Client: The target is bacterial 7,8-dihydroneopterin aldolase: MDKIVLKNMAFYGYHGNLTSEQEQGQRFFVDVEITTDLTKAGQSDQLEDSINYVEVYELVESVMTGEKHNLLERLGALIADSLYQHYQGIVGLSVTVRKPSVPIAGILDYVEVVTTRGQI

The starting minibinder is: QSEKEYKERERYITRQMNRFMNEIDFGEDLSPELRKQVREFLKEHKEFAKYSPRVKRDFKALKREFGL

Where do they meet?

Consultant: Binder helix 1 lies against target Ala10, Phe11, Tyr12, Glu61 and Thr65, while helix 3 reaches target Tyr12, Tyr14 and Gln24. All structures and outcomes here are computed, not measured.

Client: Thr14 touches target Thr65, Ile24 grazes target Arg27, and Arg57 and Ala61 rest on target Tyr14 and Tyr12 respectively. With Thr14Leu, Ile24Glu, Arg57Phe and Ala61Met, is predicted binding stronger or weaker?

Consultant: Weaker, so the start remains the running best. No reliable pose emerges, and no single mutation can be blamed.

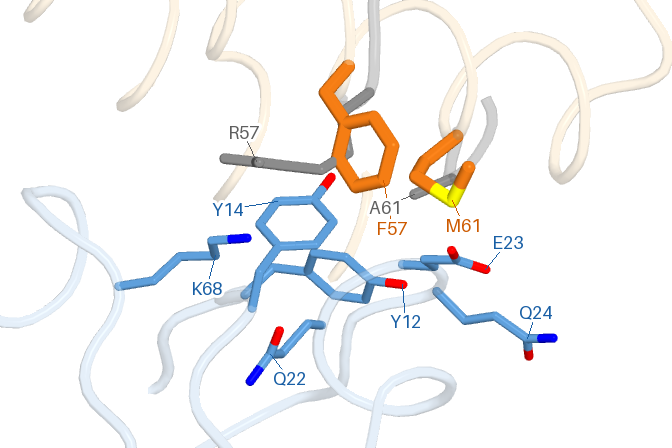
Arg57Phe and Ala61Met near target Tyr12 and Tyr14, with old side chains gray, new ones orange and target residues blue. Only one of the repeated predictions is pictured each time, with dashes for its possible hydrogen bonds; the text follows the consensus of the predictions, so the two can differ.

Client: Met17 and Ala61 touch target Tyr12, Asp58 hydrogen-bonds to target Tyr14, and Glu65 has no steady partner. Do Met17His, Asp58Gln, Ala61Thr and Glu65Asp together weaken predicted binding?

Consultant: No, they strengthen it, and this design becomes the running best. His17 and Thr61 both touch and hydrogen-bond to target Tyr14, which Gln58 only grazes; Asp65 stays free. Polar partners may suit that tyrosine, though no mutation is isolated.

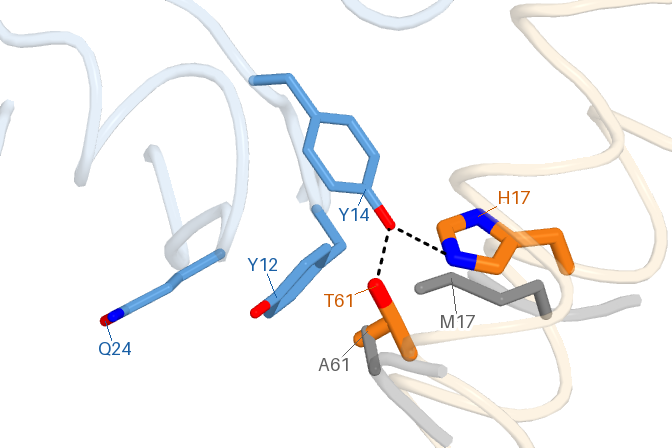
Ala61Thr and Met17His near target Tyr12, Tyr14 and Gln24.

Client: Thr14, in helix 1, sits against target Thr65. Does Thr14Leu alone outperform the running best?

Consultant: No, it is predicted to underperform. Leucine hardly meets that threonine, and binder Arg15 loses a salt bridge to target Glu58. Leucine's shape may fit poorly.

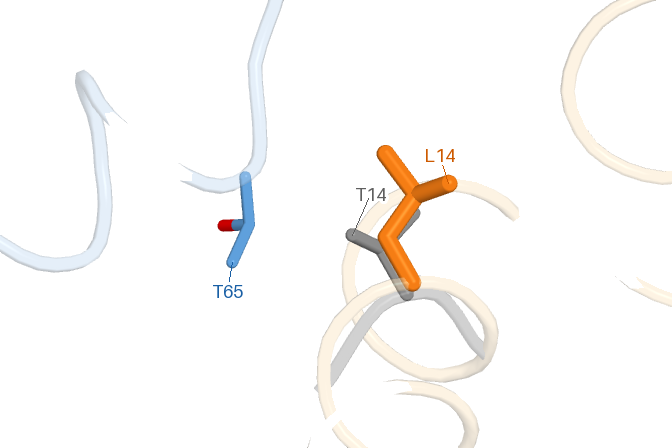
Thr14Leu beside target Thr65.

Client: Asn22, in helix 1, hydrogen-bonds to target Arg27 and the target's Ala10 backbone. What should I expect from Asn22Gly?

Consultant: A decline in predicted binding. Both bonds vanish, although binder Asn18 picks up that backbone. Glycine has no amide side chain to offer and may also loosen the helix.

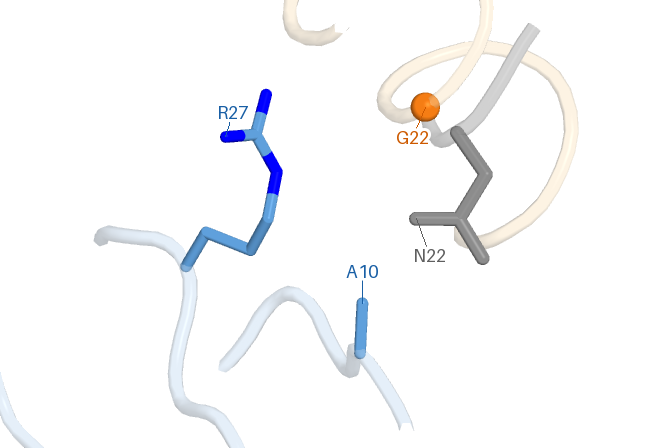
Asn22Gly near target Ala10 and Arg27.

Client: Thr14Phe puts a ring where threonine meets target Thr65. Stronger or weaker?

Consultant: Neither; predicted binding is about equal. Phenylalanine keeps the contact, so bulk alone cannot explain leucine's result. Some contacts elsewhere lapse, and threonine stays.

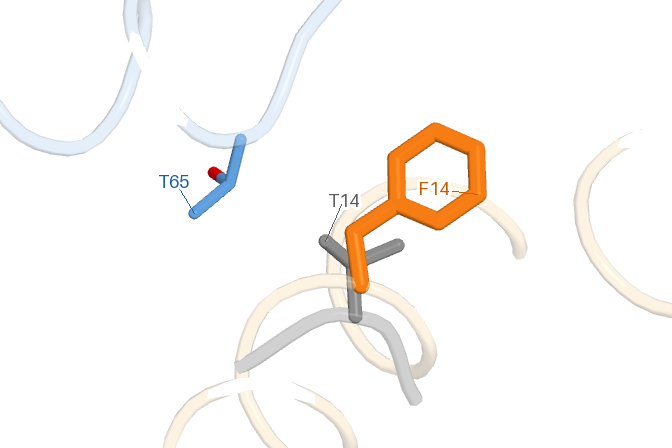
Thr14Phe beside target Thr65.

Client: Does Thr14Val, swapping hydroxyl for methyl at that same contact, weaken binding?

Consultant: No, predicted binding looks unaffected. Valine still rests on target Thr65, suggesting the binder threonine's hydroxyl is dispensable. The running best stands.

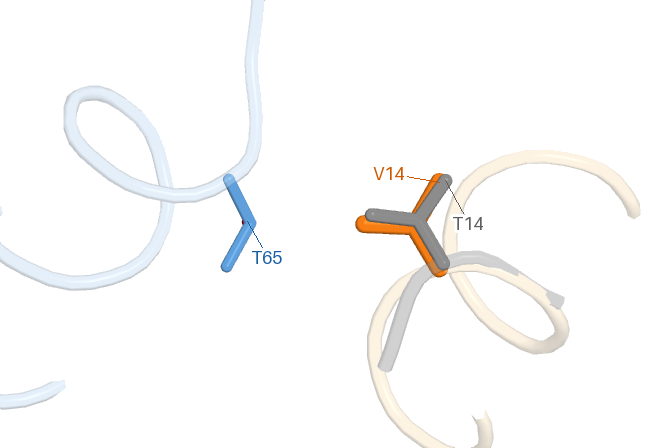
Thr14Val beside target Thr65.

Client: Binder loop residue Glu28 makes no lasting target contact. Does Glu28Gly beat the running best?

Consultant: No, they are predicted to perform alike, and Glu28 stays. Glycine finds no partner either, so this position probably contributes little.

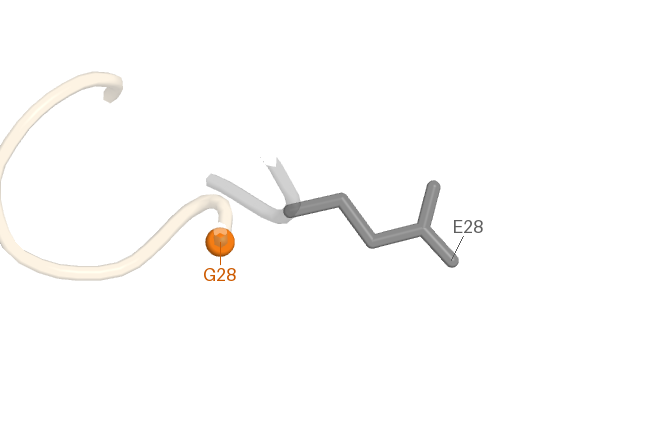
Glu28Gly, with no target residue close enough to draw.

Client: Arg57, in helix 3, lies against target Tyr14 and Lys68. What would you anticipate from Arg57Ile?

Consultant: A predicted improvement, which is carried forward. Isoleucine keeps the tyrosine contact, and likely helps by removing a positive charge from beside the positive lysine.

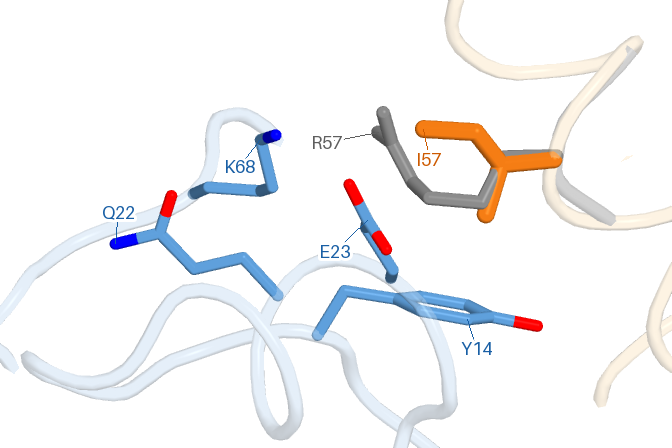
Arg57Ile near target Tyr14 and Lys68.

Client: Asn22Glu replaces the amide bonded to target Ala10 and Arg27 with an acid. Is predicted binding stronger or weaker?

Consultant: Weaker. Despite its opposite charge, glutamate only brushes the arginine, and the backbone bond is lost. Together with glycine, this suggests that asparagine's length and hydrogen-bonding pattern matter.

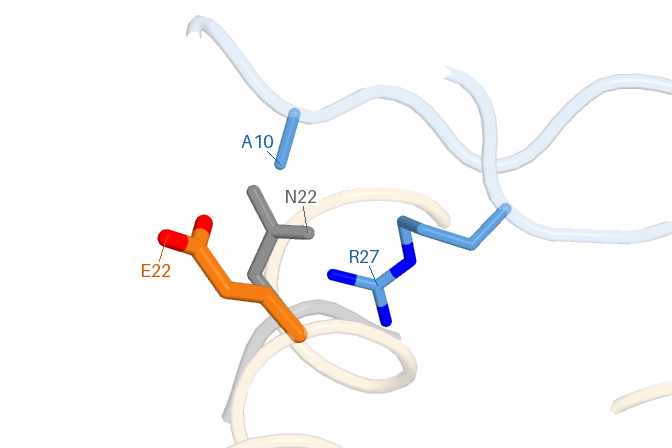
Asn22Glu near target Ala10 and Arg27.

Client: Met21 touches target Tyr12, Asp25 salt-bridges target Arg27, Phe26 covers target Ala10, Arg27 and Phe29, and Arg54 meets target Gly66. Do Met21Ala, Asp25Thr, Phe26Ile and Arg54Pro weaken predicted binding?

Consultant: Yes, greatly, and the binder cannot be placed with confidence. Smaller nonpolar side chains, a lost charge and proline in helix 3 could each contribute.

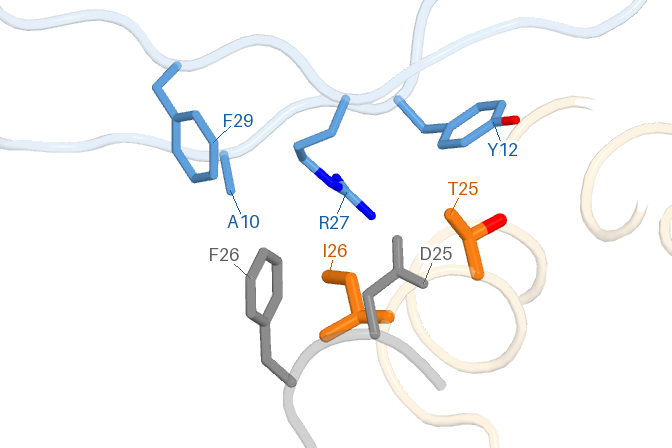
Phe26Ile and Asp25Thr, overlaid on the earlier pose, near target Ala10, Arg27 and Phe29.

Client: Gln58, in helix 3, only skims target Tyr14. Does Gln58Val outperform the running best?

Consultant: No, it is predicted to fall short. Valine settles against the tyrosine, but binder Arg11 and Arg15 lose their salt bridges to target Glu61 while binder Arg19 gains one. The local gain may come at helix 1's expense.

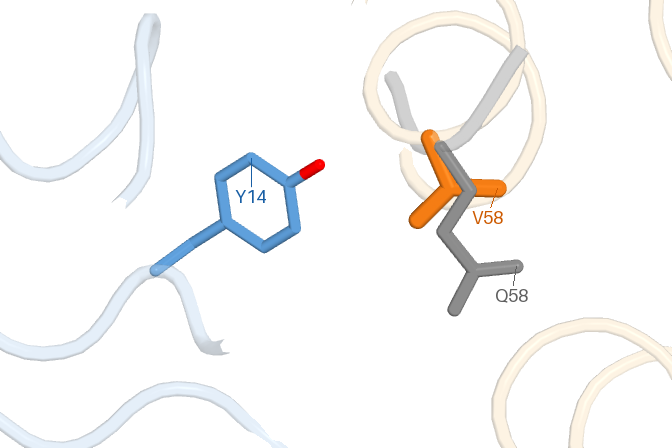
Gln58Val beside target Tyr14.

Client: Ile57 rests on target Tyr14. What would Ile57Tyr bring?

Consultant: A large decline in predicted binding. The new tyrosine touches target Tyr14 and Glu23, and its backbone hydrogen-bonds to the former, yet binder Arg11 and Asn18 lose contacts with target Thr65. Accommodating the ring may shift the binder, though the contacts hardly explain so large a drop.

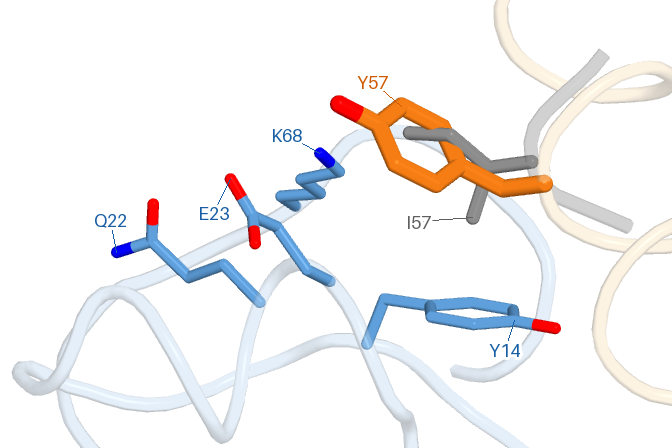
Ile57Tyr near target Tyr14, Glu23 and Lys68.

Client: Arg15, in helix 1, leans on target Glu61 and forms a salt bridge with it. Stronger or weaker with Arg15Leu?

Consultant: Far weaker in the prediction, with no dependable pose. Leucine cannot pair with a carboxylate, so that charge pair is probably an anchor.

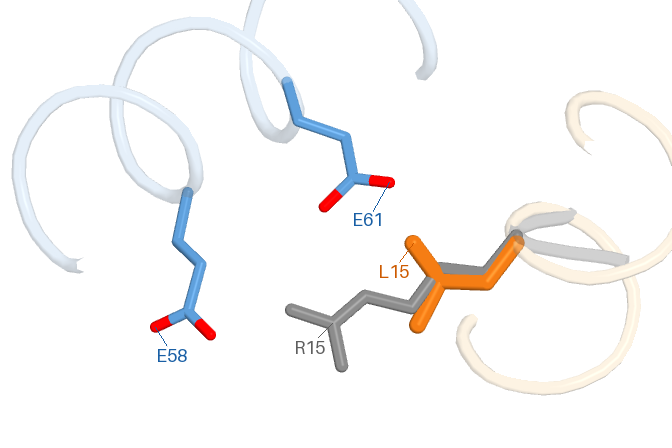
Arg15Leu, overlaid on the earlier pose, near target Glu58 and Glu61.

Client: Binder Arg11 also salt-bridges target Glu61, and hydrogen-bonds to target Thr65. Does Arg11Lys weaken binding?

Consultant: No, computed binding is about the same, and Arg11 stays. Lysine holds no steady contact, so this salt bridge appears expendable.

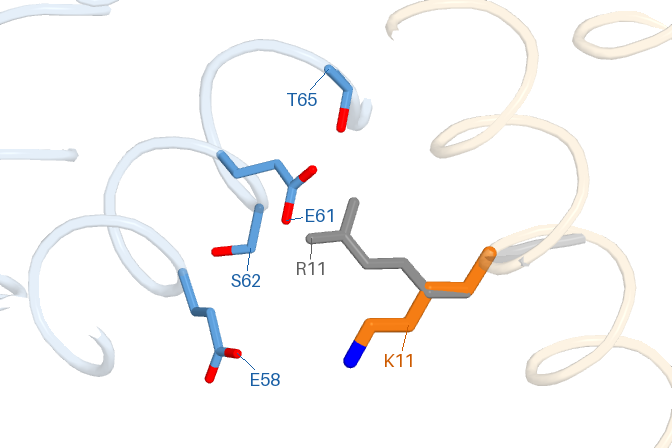
Arg11Lys near target Glu61 and Thr65.

Client: Besides those Arg11 contacts, Asn18 touches target Phe11 and Thr65 and bonds to the target's Tyr12 backbone, Arg54 meets target Gly66, and Ile57 meets target Tyr14. Does a design with Arg11Asn, Asn18Thr, Arg54Asn and Ile57Arg beat the running best?

Consultant: No, it is predicted to do far worse. Asn11 and Asn54 disengage, Thr18 keeps only the backbone bond, and Arg57 again approaches target Lys68. Binder Arg15 also loses its bridge to target Glu61. Any of these could contribute.

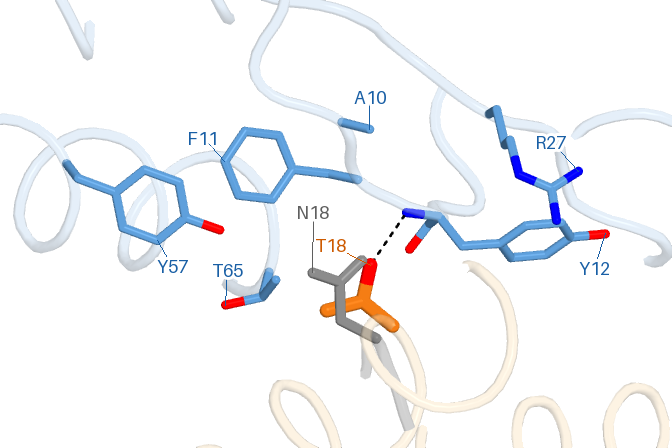
Asn18Thr near target Phe11, Tyr12 and Thr65.

Client: Thr14Ser trims a methyl from the side chain against target Thr65. What do you expect?

Consultant: A large predicted improvement, giving a new running best. Serine keeps the contact, binder Gln58 now lies against target Tyr14, and binder Arg11 loses its salt bridge and hydrogen bond. Serine may let the helices seat differently, but phenylalanine's neutral result argues against a simple size rule.

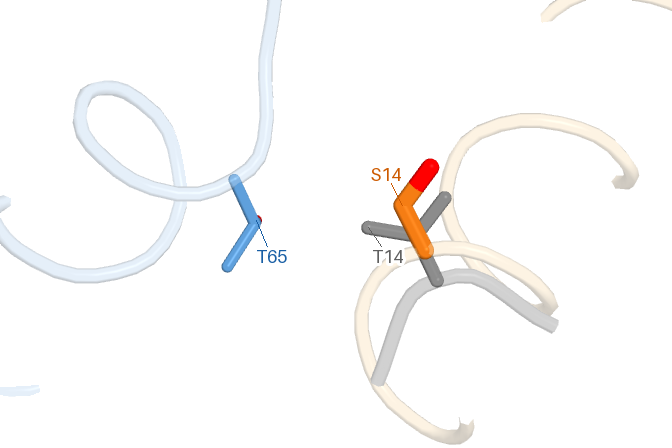
Thr14Ser beside target Thr65.

Client: Phe26, in helix 1, covers target Ala10, Arg27 and Phe29. Is predicted binding stronger or weaker with Phe26Gln?

Consultant: Weaker. Glutamine makes no lasting contact, probably because a flexible polar side chain cannot replace a ring on this largely nonpolar patch.

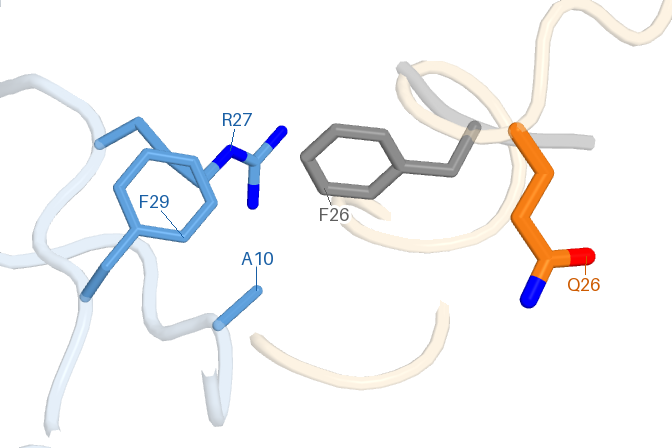
Phe26Gln near target Ala10, Arg27 and Phe29.

Client: Which design is best overall?

Consultant: The one carrying Thr14Ser, Met17His, Arg57Ile, Asp58Gln, Ala61Thr and Glu65Asp, predicted to bind far better than the start, with a confidently modelled interface: QSEKEYKERERYISRQHNRFMNEIDFGEDLSPELRKQVREFLKEHKEFAKYSPRVKIQFKTLKRDFGL

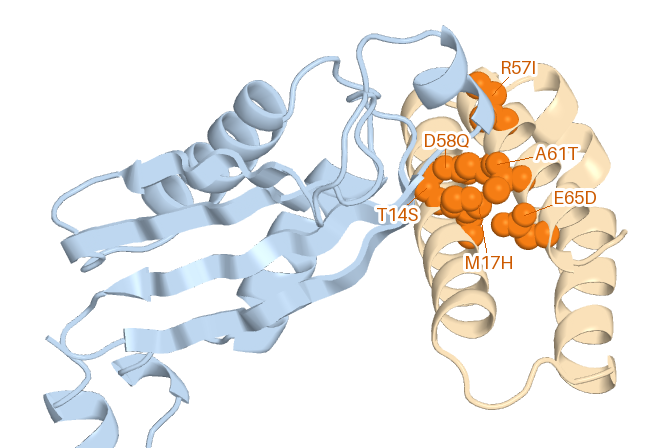
The final complex, with the target pale blue, the binder pale orange and side chains that differ from the start as orange spheres.

Client: So what does this target want from a binder?

Consultant: On helix 1, the predictions favor serine at 14 against target Thr65, positive Arg15 paired with target Glu61, the Asn22 amide bonded to target Ala10 and Arg27, and aromatic Phe26 against target Phe29. On helix 3, they favor nonpolar Ile57 against target Tyr14.

Binder His17 and Thr61 offer packing and hydrogen bonds around the target's tyrosines, although their benefit is seen only within a group of mutations. Binder Asn18, Met21, Asp25 and Arg64 also line the interface, with their individual worth unresolved.

The predictions argue against leucine at binder positions 14 or 15, glycine or glutamate at 22, glutamine at 26, arginine or tyrosine at 57, and valine at 58. The last two substitutions show that added local contact can accompany weaker predicted binding when contacts elsewhere give way.